Redesigning a minibinder against a methylated-DNA--[protein]-cysteine S-methyltransferase

The target is methylated-DNA--[protein]-cysteine S-methyltransferase from Eubacteriales, possibly a single domain of it.

Target sequence: METMIQELIKKNIPYTIDLTLPAAIELTQYFRGRRHNFTVPVDIQGTKFQLQVWNALRDIPYGQTASYKDIALRIGRPNSFRAVGQACGANPVPIIIPCHRVLTSDGRLGGFSSGIEKKIALLNLEGYLA

Starting binder sequence: SFEEEEKKLREEFVKALKDVLKAFGALDENGKIVVKEEIKEELKYKLFQKFIEFLWDVFEQHNKGKLSDKDYVKAQRVLEEPFEKFLSKI

Folding the sequences together gives this model.
């Protein structure tokens, strides 16, 4: 039991969330349409490239979008938009890090099979798709 | 009535939180929350993931027109109250 728990803790090195109750309160406010910006600190771990992508996502305003190409350009890696998409999919704290606000350059929602309905719902909540 | 749905939601969510605590060995034989320091962050994250899971389901029901705006707020409070209570004991 303890050895298995210790193994899970060690495998959780890629990310750490320090404040769960404030984050839960802010997410509830977000789902009510009353919160547009998150103030909770986010201490996540990842590769240098992942951290660059995730930090750039945080700058996309509520109700707005950016393309994968836009993000690749912003982080100084203009030829890496496919890898940007992979980093968006690896986001450990969706919504708070707004990976749902990234679209293809032609404005399509992207091809993520398991996440497209959630992405549509979040963009509708934010007033983008209305 | 929504009062029965509200009670069922609370019971399901509280059970889900207790199941997470049991999986981490964070309940003693009397059901008291006892948490070792080294597992606190992972335990809090797993409880948070459960909260998101239920919050998302409530949001989806509201989006589909299955919950009034008033009942949506009540459903969210049903999740927030026990979540805060469980976290306060960790």
């Amino acid at each position: 039991m303890e050895t298995m728990i210790q193994e899970l803790i060690k495998k959780n090195i890629p990310y750490t969330i320090d404040l769960t109750l404030p984050a839960a309160i802010e997410l509830t406010q977000y789902f009510r349409g009353r919160r547009h910006n998150f103030t909770v600190p986010v201490d996540i771990q990842g590769t240098k490239f992942q951290l660059q992508v995730w930090n750039a996502l945080r700058d996309i305003p509520y109700g707005q979008t950016a393309s994968y190409k836009d993000i690749a350009l912003r982080i100084g890696r203009p030829n890496s938009f496919r890898a940007v998409g992979q980093a968006c999919g690896a986001n450990p704290v969706p919504i708070i890090i707004p990976c749902h606000r990234v679209l293809t350059s032609d404005g399509r929602l992207g091809g993520f099979s398991s996440g497209i309905e959630k992405k549509i719902a979040l963009l509708n909540l934010e007033g983008y798709l209305a | 009535s929504f009062e029965e749905e509200e009670k069922k939601l609370r019971e399901e969510f509280v059970k889900a939180l207790k199941d997470v605590l049991k999986a981490f060995g964070a309940l003693d034989e009397n059901g008291k929350i006892v948490v070792k320091e080294e597992i606190k962050e992972e335990l809090k994250y797993k409880l948070f993931q459960k909260f998101i899971e239920f919050l998302w389901d409530v949001f989806e029901q509201h989006n589909k027109g299955k919950l009034s705006d008033k009942d949506y707020v009540k459903a969210q409070r049903v999740l927030e109250e026990p979540f805060e209570k469980f976290l306060s004991k960790i």

Every structure and binding effect described here is a computational prediction, not a measurement.

Round 1. The binder received E41K, K50V and Q76N. E41 had grazed target T16, K50 had made no lasting contact, and Q76 had lain against target T28 and R32, hydrogen bonding to the arginine. This variant of the starting design was predicted to be a stronger binder, and all three replacements were carried forward. In a shifted pose, K41 still grazed T16, N76 kept only T28, and V50 met target I5. Pairing valine with a hydrophobic isoleucine may have helped, though no replacement was tested alone.

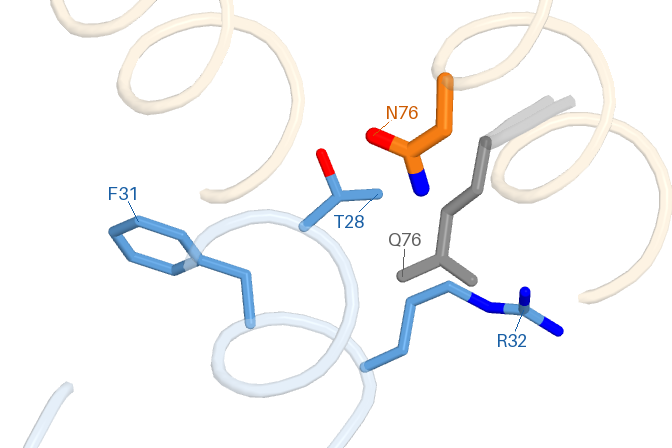
Q76N with target T28, F31 and R32; close-ups show the old side chain in gray, the new one in orange and target residues in blue. Dashes in these pictures mark polar contacts in a single prediction; some don't hold up in repeat predictions, and the text doesn't count them.

Round 2. The binder's A23V, E53G and E84Q changed residues that had touched target I9, M4 and L21, respectively. Together they likely left complex formation unaffected, and they were not kept. Q84 stayed against L21, while V23 and G53 made no steady contact, which suggests that the contacts lost with I9 and M4 contributed little.

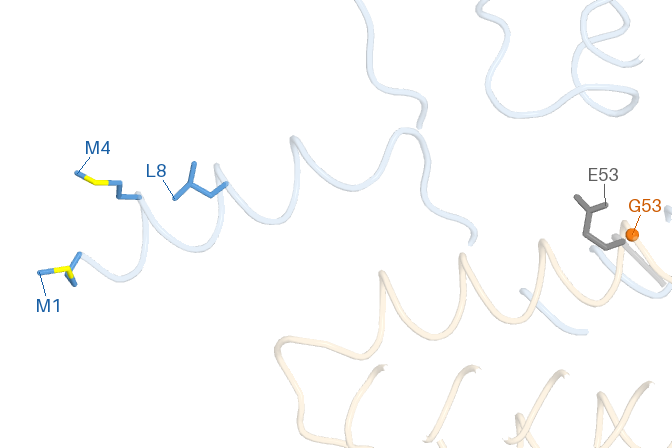
E53G with target M1, M4 and L8.

Round 3. Next came K15R, E53Y and L55D. Binder K15 had formed a salt bridge with target E2, E53 had touched M4, and L55 had rested against L27, T28 and F31. When these replacements were introduced into the best design so far, predicted binding was greatly weakened, and they were dropped. The binder could not be placed reliably on the target. L55D is the chief suspect of the three, because an aspartate pressed against leucine and phenylalanine would give up water without finding a compensating charge.

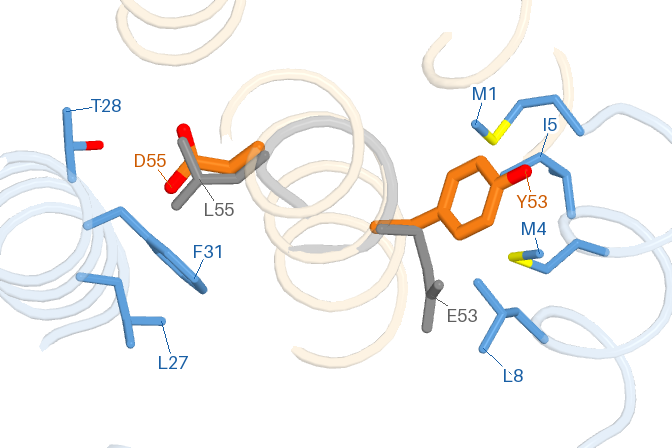
E53Y and L55D, with the variant laid onto the earlier pose, near target M4, L27, T28 and F31.

Round 4. F48T changed a phenylalanine in the binder's second helix that had nestled among target I17, T20, A23, A24 and L27. As a variant of the best design so far, it was predicted to be a far weaker binder and was discarded. No dependable pose emerged. Small target side chains such as alanine leave room for a ring, and a short, partly polar threonine probably could not fill that space.

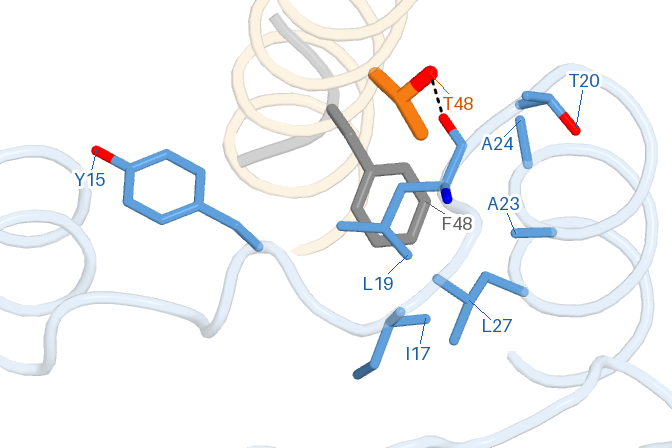
F48T with target I17, T20, A23, A24 and L27.

Round 5. V20D, K46I and F51W were tried together. Binder V20 had touched target I9, and F51 had touched A24. K46 had lain against I9 and hydrogen bonded to the backbone of target L8, I9 and K11. The combination likely disfavored complex formation and was set aside. The pose moved, D20 and I46 had no lasting contacts, and W51 remained on A24, while binder F48 lost target I17 and T20 and gained L19. Isoleucine cannot donate lysine's side-chain hydrogen bonds, and aspartate suits I9 poorly, so either could have contributed.

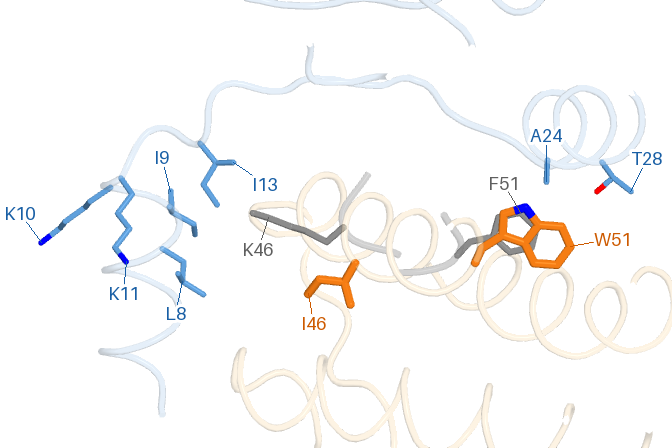
K46I and F51W with target L8, I9, K11 and A24.

Round 6. The replacements were K46R, D57N and L87M. Binder K46 had made the backbone hydrogen bonds just described, D57 had touched target M1, and L87 had sat against T20 and L21. Introducing them weakened predicted binding, so the best design so far stood. R46 preserved the hydrogen bonds and added contact with target L8 and I13, but N57 left M1, and M87 only brushed T20. Those losses may have outweighed the additions, or the bulkier arginine may itself have fitted less well.

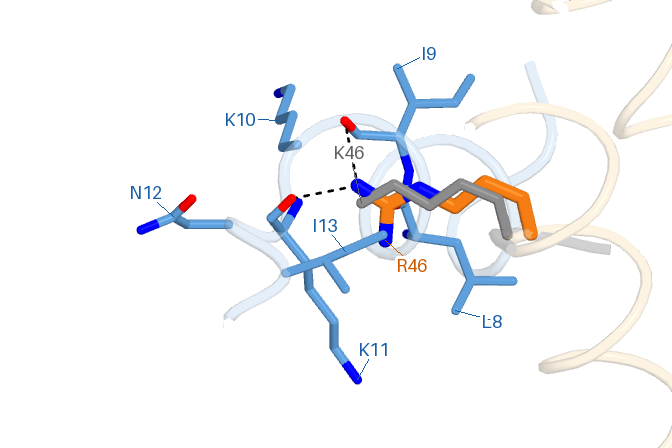
K46R with target L8, I9, K11 and I13.

Round 7. E60I replaced a binder glutamate that had only skimmed target K118. The variant was predicted to be a stronger binder and became the best design so far. I60 lightly touched target E117, K118 and A121, and binder Y45 lost a contact with target T16. Such faint contacts do not fully explain the gain. Isoleucine may have extended the neighboring hydrophobic patch, or removing a negative charge near E117 may have helped.

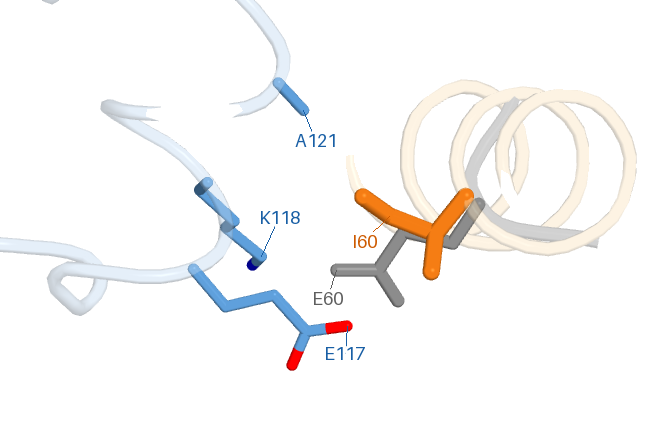
E60I with target E117, K118 and A121.

Round 8. F54W enlarged a binder ring that had rested on target M1. It likely disfavored complex formation and was not kept. W54 had no steady contact, and although binder N63 reached target A121, the binder's first helix lost the contacts of A16 with target I5 and of V20 and A23 with target I9. The larger ring plausibly disturbed the fit against the start of the target chain.

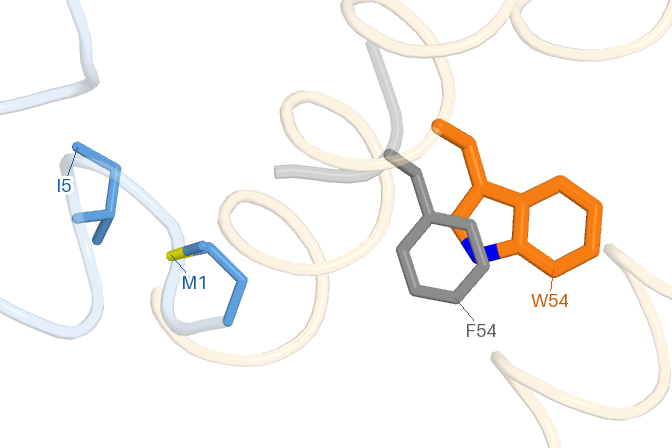
F54W with target M1 and I5.

Round 9. E42R, I60R and F83D came together. Binder E42 had made no lasting contact, I60 had grazed target E117, K118 and A121, and F83 had covered L21 and A24. With these in place, predicted binding was greatly weakened, and all were dropped. The pose was too uncertain to read contacts from. F83D would have set a charge against nonpolar side chains, and I60R undid an earlier gain, but their shares of the loss could not be separated.

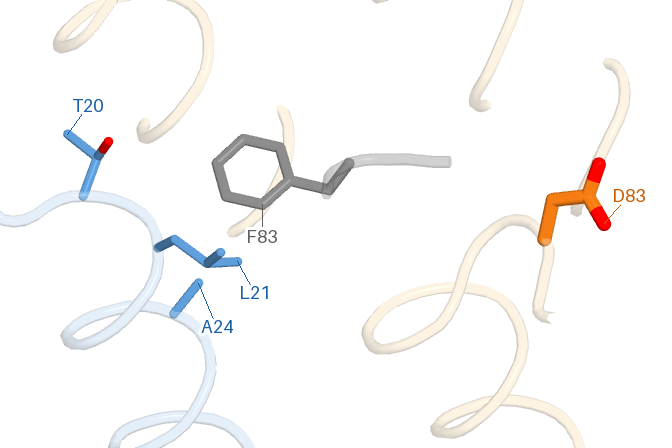
F83D, with the variant laid onto the earlier pose, near target T20, L21 and A24.

Round 10. This round combined W56Q, F59L and L87I. Binder W56 had contacted target F31, I95, K118 and L122; F59 had contacted F31, A121 and L125; and L87 had contacted T20 and L21. The variant was predicted to be about as effective a binder as the best design so far, which was retained. Q56 lost L122, L59 picked it up, and I87 kept only L21. Among other changes, binder K44 formed a salt bridge with target D18, while contacts with target T28 and R32 thinned. Gains may have offset losses, and neither aromatic ring seemed indispensable in this combination.

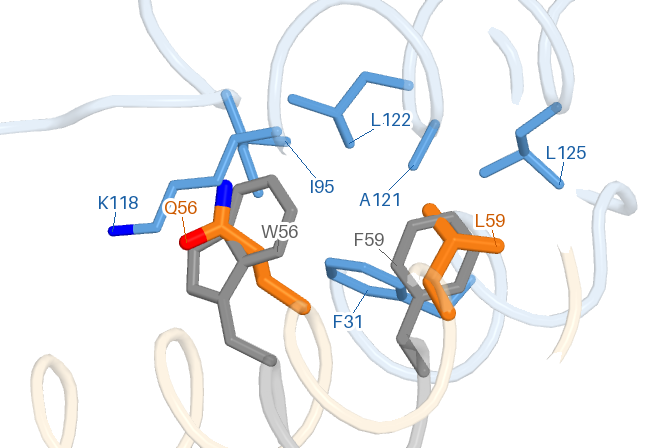
W56Q and F59L with target F31, I95, K118, A121, L122 and L125.

Round 11. E42D shortened a binder side chain that had no regular partner on the target. It likely left complex formation unaffected and was not adopted. D42 also made no steady contact, though binder Y45 moved from target I13 toward T16, I17 and T20. Keeping the same charge at a position that stayed clear of the target presumably changed little.

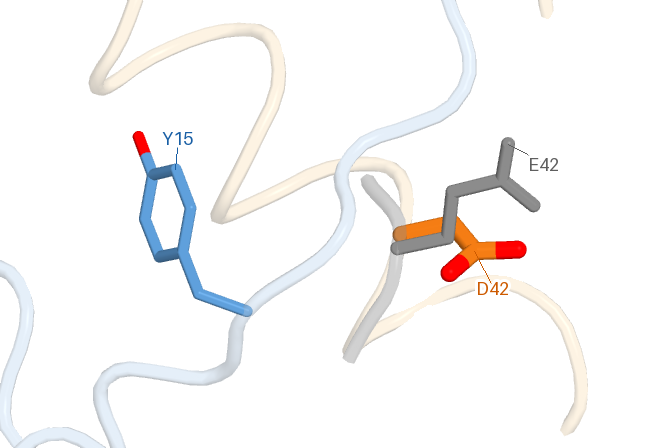
E42D with target Y15.

Round 12. The replacements were K46Q, E80D and F83H. Binder K46 had hydrogen bonded to the backbone of target L8 and K11, E80 had touched and hydrogen bonded to T28, and F83 had lain over L21 and A24. Their introduction greatly weakened predicted binding, and they were discarded. In an altered pose, D80 formed a salt bridge with target R32, but Q46 and H83 had no lasting contacts, and binder A16, V20 and V50 came away from target I5 and I9. The new charge pair apparently could not make up for lost hydrogen bonds and hydrophobic contact.

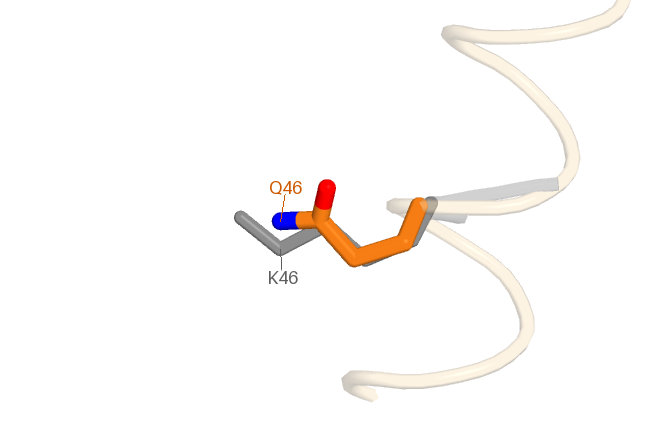
K46Q, with the old binder laid onto the new pose and no target residue close enough to be drawn.

Round 13. K41E and V50K restored starting residues, alongside Q49L. Binder K41 had by now formed a salt bridge with target D18, Q49 had grazed L8 and I13, and V50 had sat against I5. This variant was predicted to be a weaker binder and was dropped. The pose changed: E41 touched target I17 and hydrogen bonded to its backbone, L49 brushed P92, K50 had no steady partner, and the binder's first helix lost I5 and I9. This fits the idea that K41, V50 or both helped in round 1, although Q49L clouds the comparison.

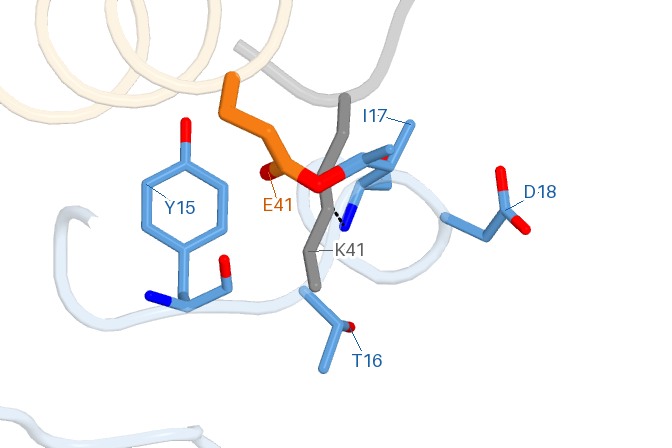
K41E with target Y15, T16, I17 and D18.

Round 14. F48R changed the binder ring that had sat among target I17, T20, A23, A24 and L27. It likely disfavored complex formation strongly and was not kept. No trustworthy placement of the binder was found. Arginine is large but charged, so this result and that of F48T suggest that the site needs both bulk and nonpolar character.

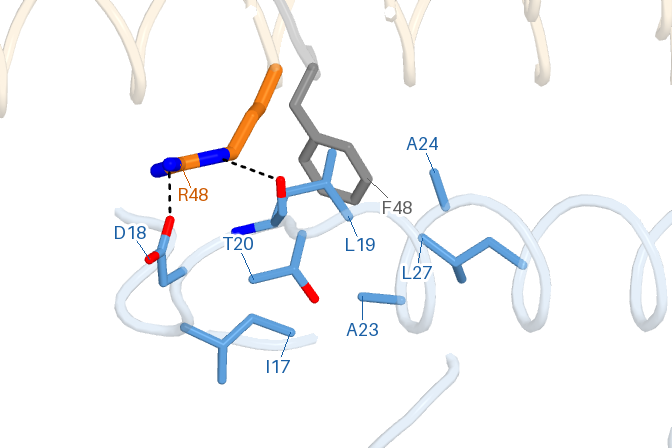
F48R with target I17, T20, A23, A24 and L27.

Round 15. Q49N shortened a binder residue that had lightly touched target L8 and I13. When it was introduced, predicted binding was essentially unchanged, and Q49 stayed. N49 settled against L8 and hydrogen bonded to target Y15, while binder Y45 moved much as in round 11. A new hydrogen bond may bring little net benefit when it merely replaces bonds to water.

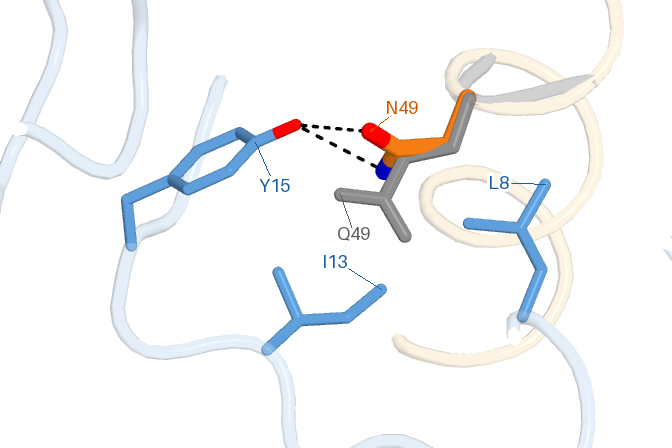
Q49N with target L8, I13 and Y15.

Round 16. Y45F and I52V were combined with N76Q, a return to the starting residue. Binder Y45 had touched target I13 and Y15, I52 had touched L27, and N76 had touched T28. The variant was predicted to be a stronger binder, and all three replacements were carried forward. F45 spread across I13, Y15, T16 and I17, V52 only grazed L27, and Q76 regained its contact and hydrogen bond with target R32. Losing the hydroxyl may have let the ring sit more snugly, and glutamine's longer reach may have helped, but neither effect was isolated.

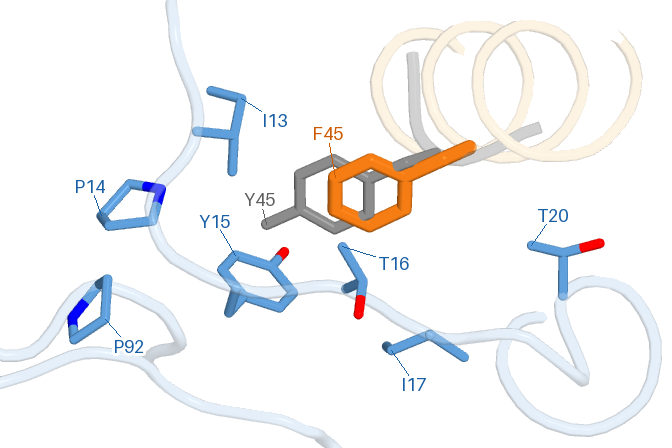
Y45F with target I13, Y15, T16 and I17.

Round 17. E53K reversed the charge of a binder residue that had lain against target M4. It likely left complex formation unaffected and was not adopted. K53 touched M4 too. Since a variant with glycine here had also made little difference, this position probably depended little on charge or on that contact.

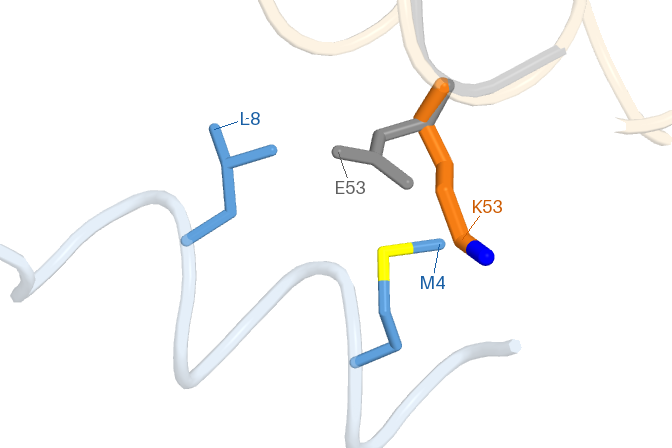
E53K with target M4 and L8.

Round 18. F83L replaced a ring in the binder's third helix that had covered target T20, L21 and A24. Its introduction left predicted binding essentially unchanged, and F83 was retained. L83 only skimmed A24, and binder I60 drew closer to target K118. The ring's full set of contacts was apparently dispensable. The large losses in variants carrying D83 or H83 may therefore have reflected polarity, or the accompanying replacements.

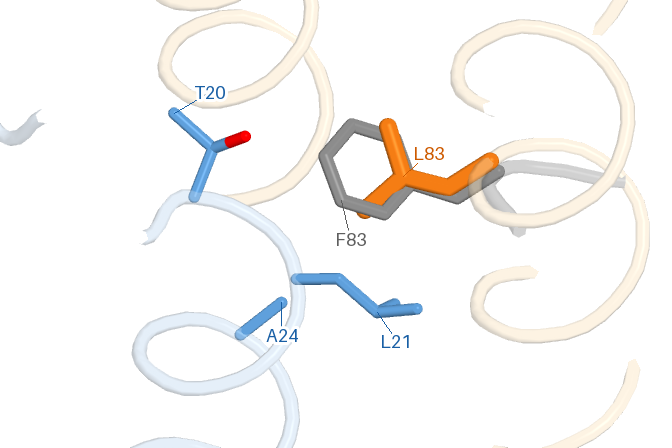
F83L with target T20, L21 and A24.

Round 19. Q76L replaced the binder glutamine that had touched target T28 and R32 and hydrogen bonded to R32. The variant was predicted to be an equally effective binder and was not carried forward. L76 touched both residues without the hydrogen bond. That bond therefore seemed optional, perhaps because leucine's nonpolar contact compensated for it.

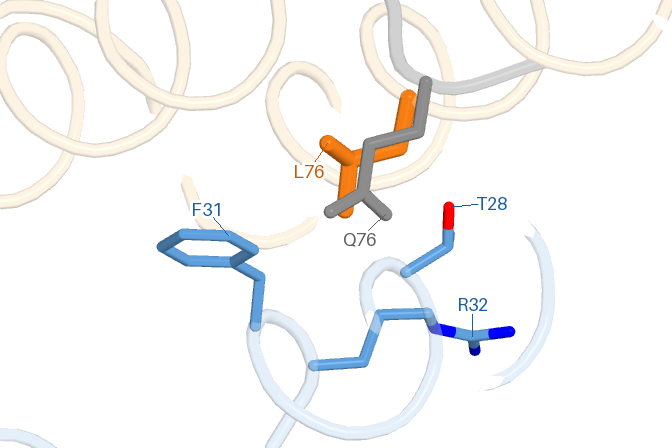
Q76L with target T28, F31 and R32.

The best design overall came from round 16. It differed from the start by E41K, Y45F, K50V, I52V and E60I, was predicted to bind far better, and had a confidently modelled interface.

Final binder sequence: SFEEEEKKLREEFVKALKDVLKAFGALDENGKIVVKEEIKKELKFKLFQVFVEFLWDVFIQHNKGKLSDKDYVKAQRVLEEPFEKFLSKI

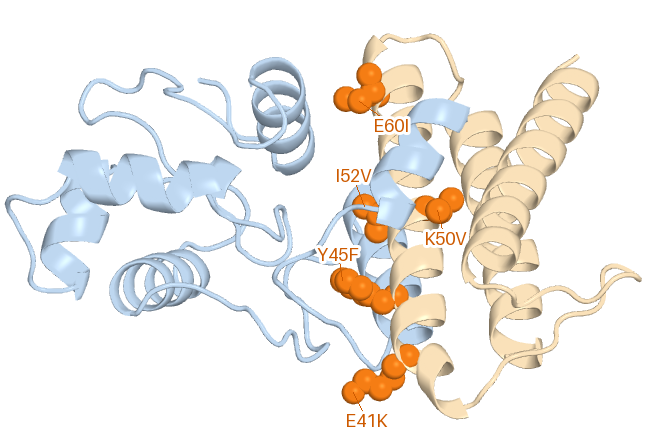
The final complex, with the target in pale blue, the binder in pale orange and side chains that differ from the start as orange spheres.

Against this target, the predictions favor a largely hydrophobic face on the binder's second helix. The clearest preference is for a large nonpolar side chain at binder position 48, where phenylalanine fits among target I17, T20, A23, A24 and L27. Single replacements also favor phenylalanine over tryptophan at 54, beside target M1, and isoleucine over glutamate at 60, near target K118 and A121.

Evidence from combined replacements is less certain. It favors binder L55 against target L27 and F31, V50 against target I5, F45 along target I13 to I17, and a nonpolar residue at 83, where leucine does about as well as phenylalanine. Binder W56 and F59 cover the patch around target F31 and L122, though glutamine and leucine were tolerated there as a pair. The favored polar contacts are binder K41 with target D18 and binder K46 with the backbone of target L8 and K11. Binder positions 42, 49, 53 and 76 allow some variation.

The predictions argue against small polar or charged side chains at 48, extra bulk at 54, and probably aspartate at 55 or 83. They also discourage giving up hydrophobic contact for a new salt bridge, or shifting the binder's first helix away from target I5 and I9.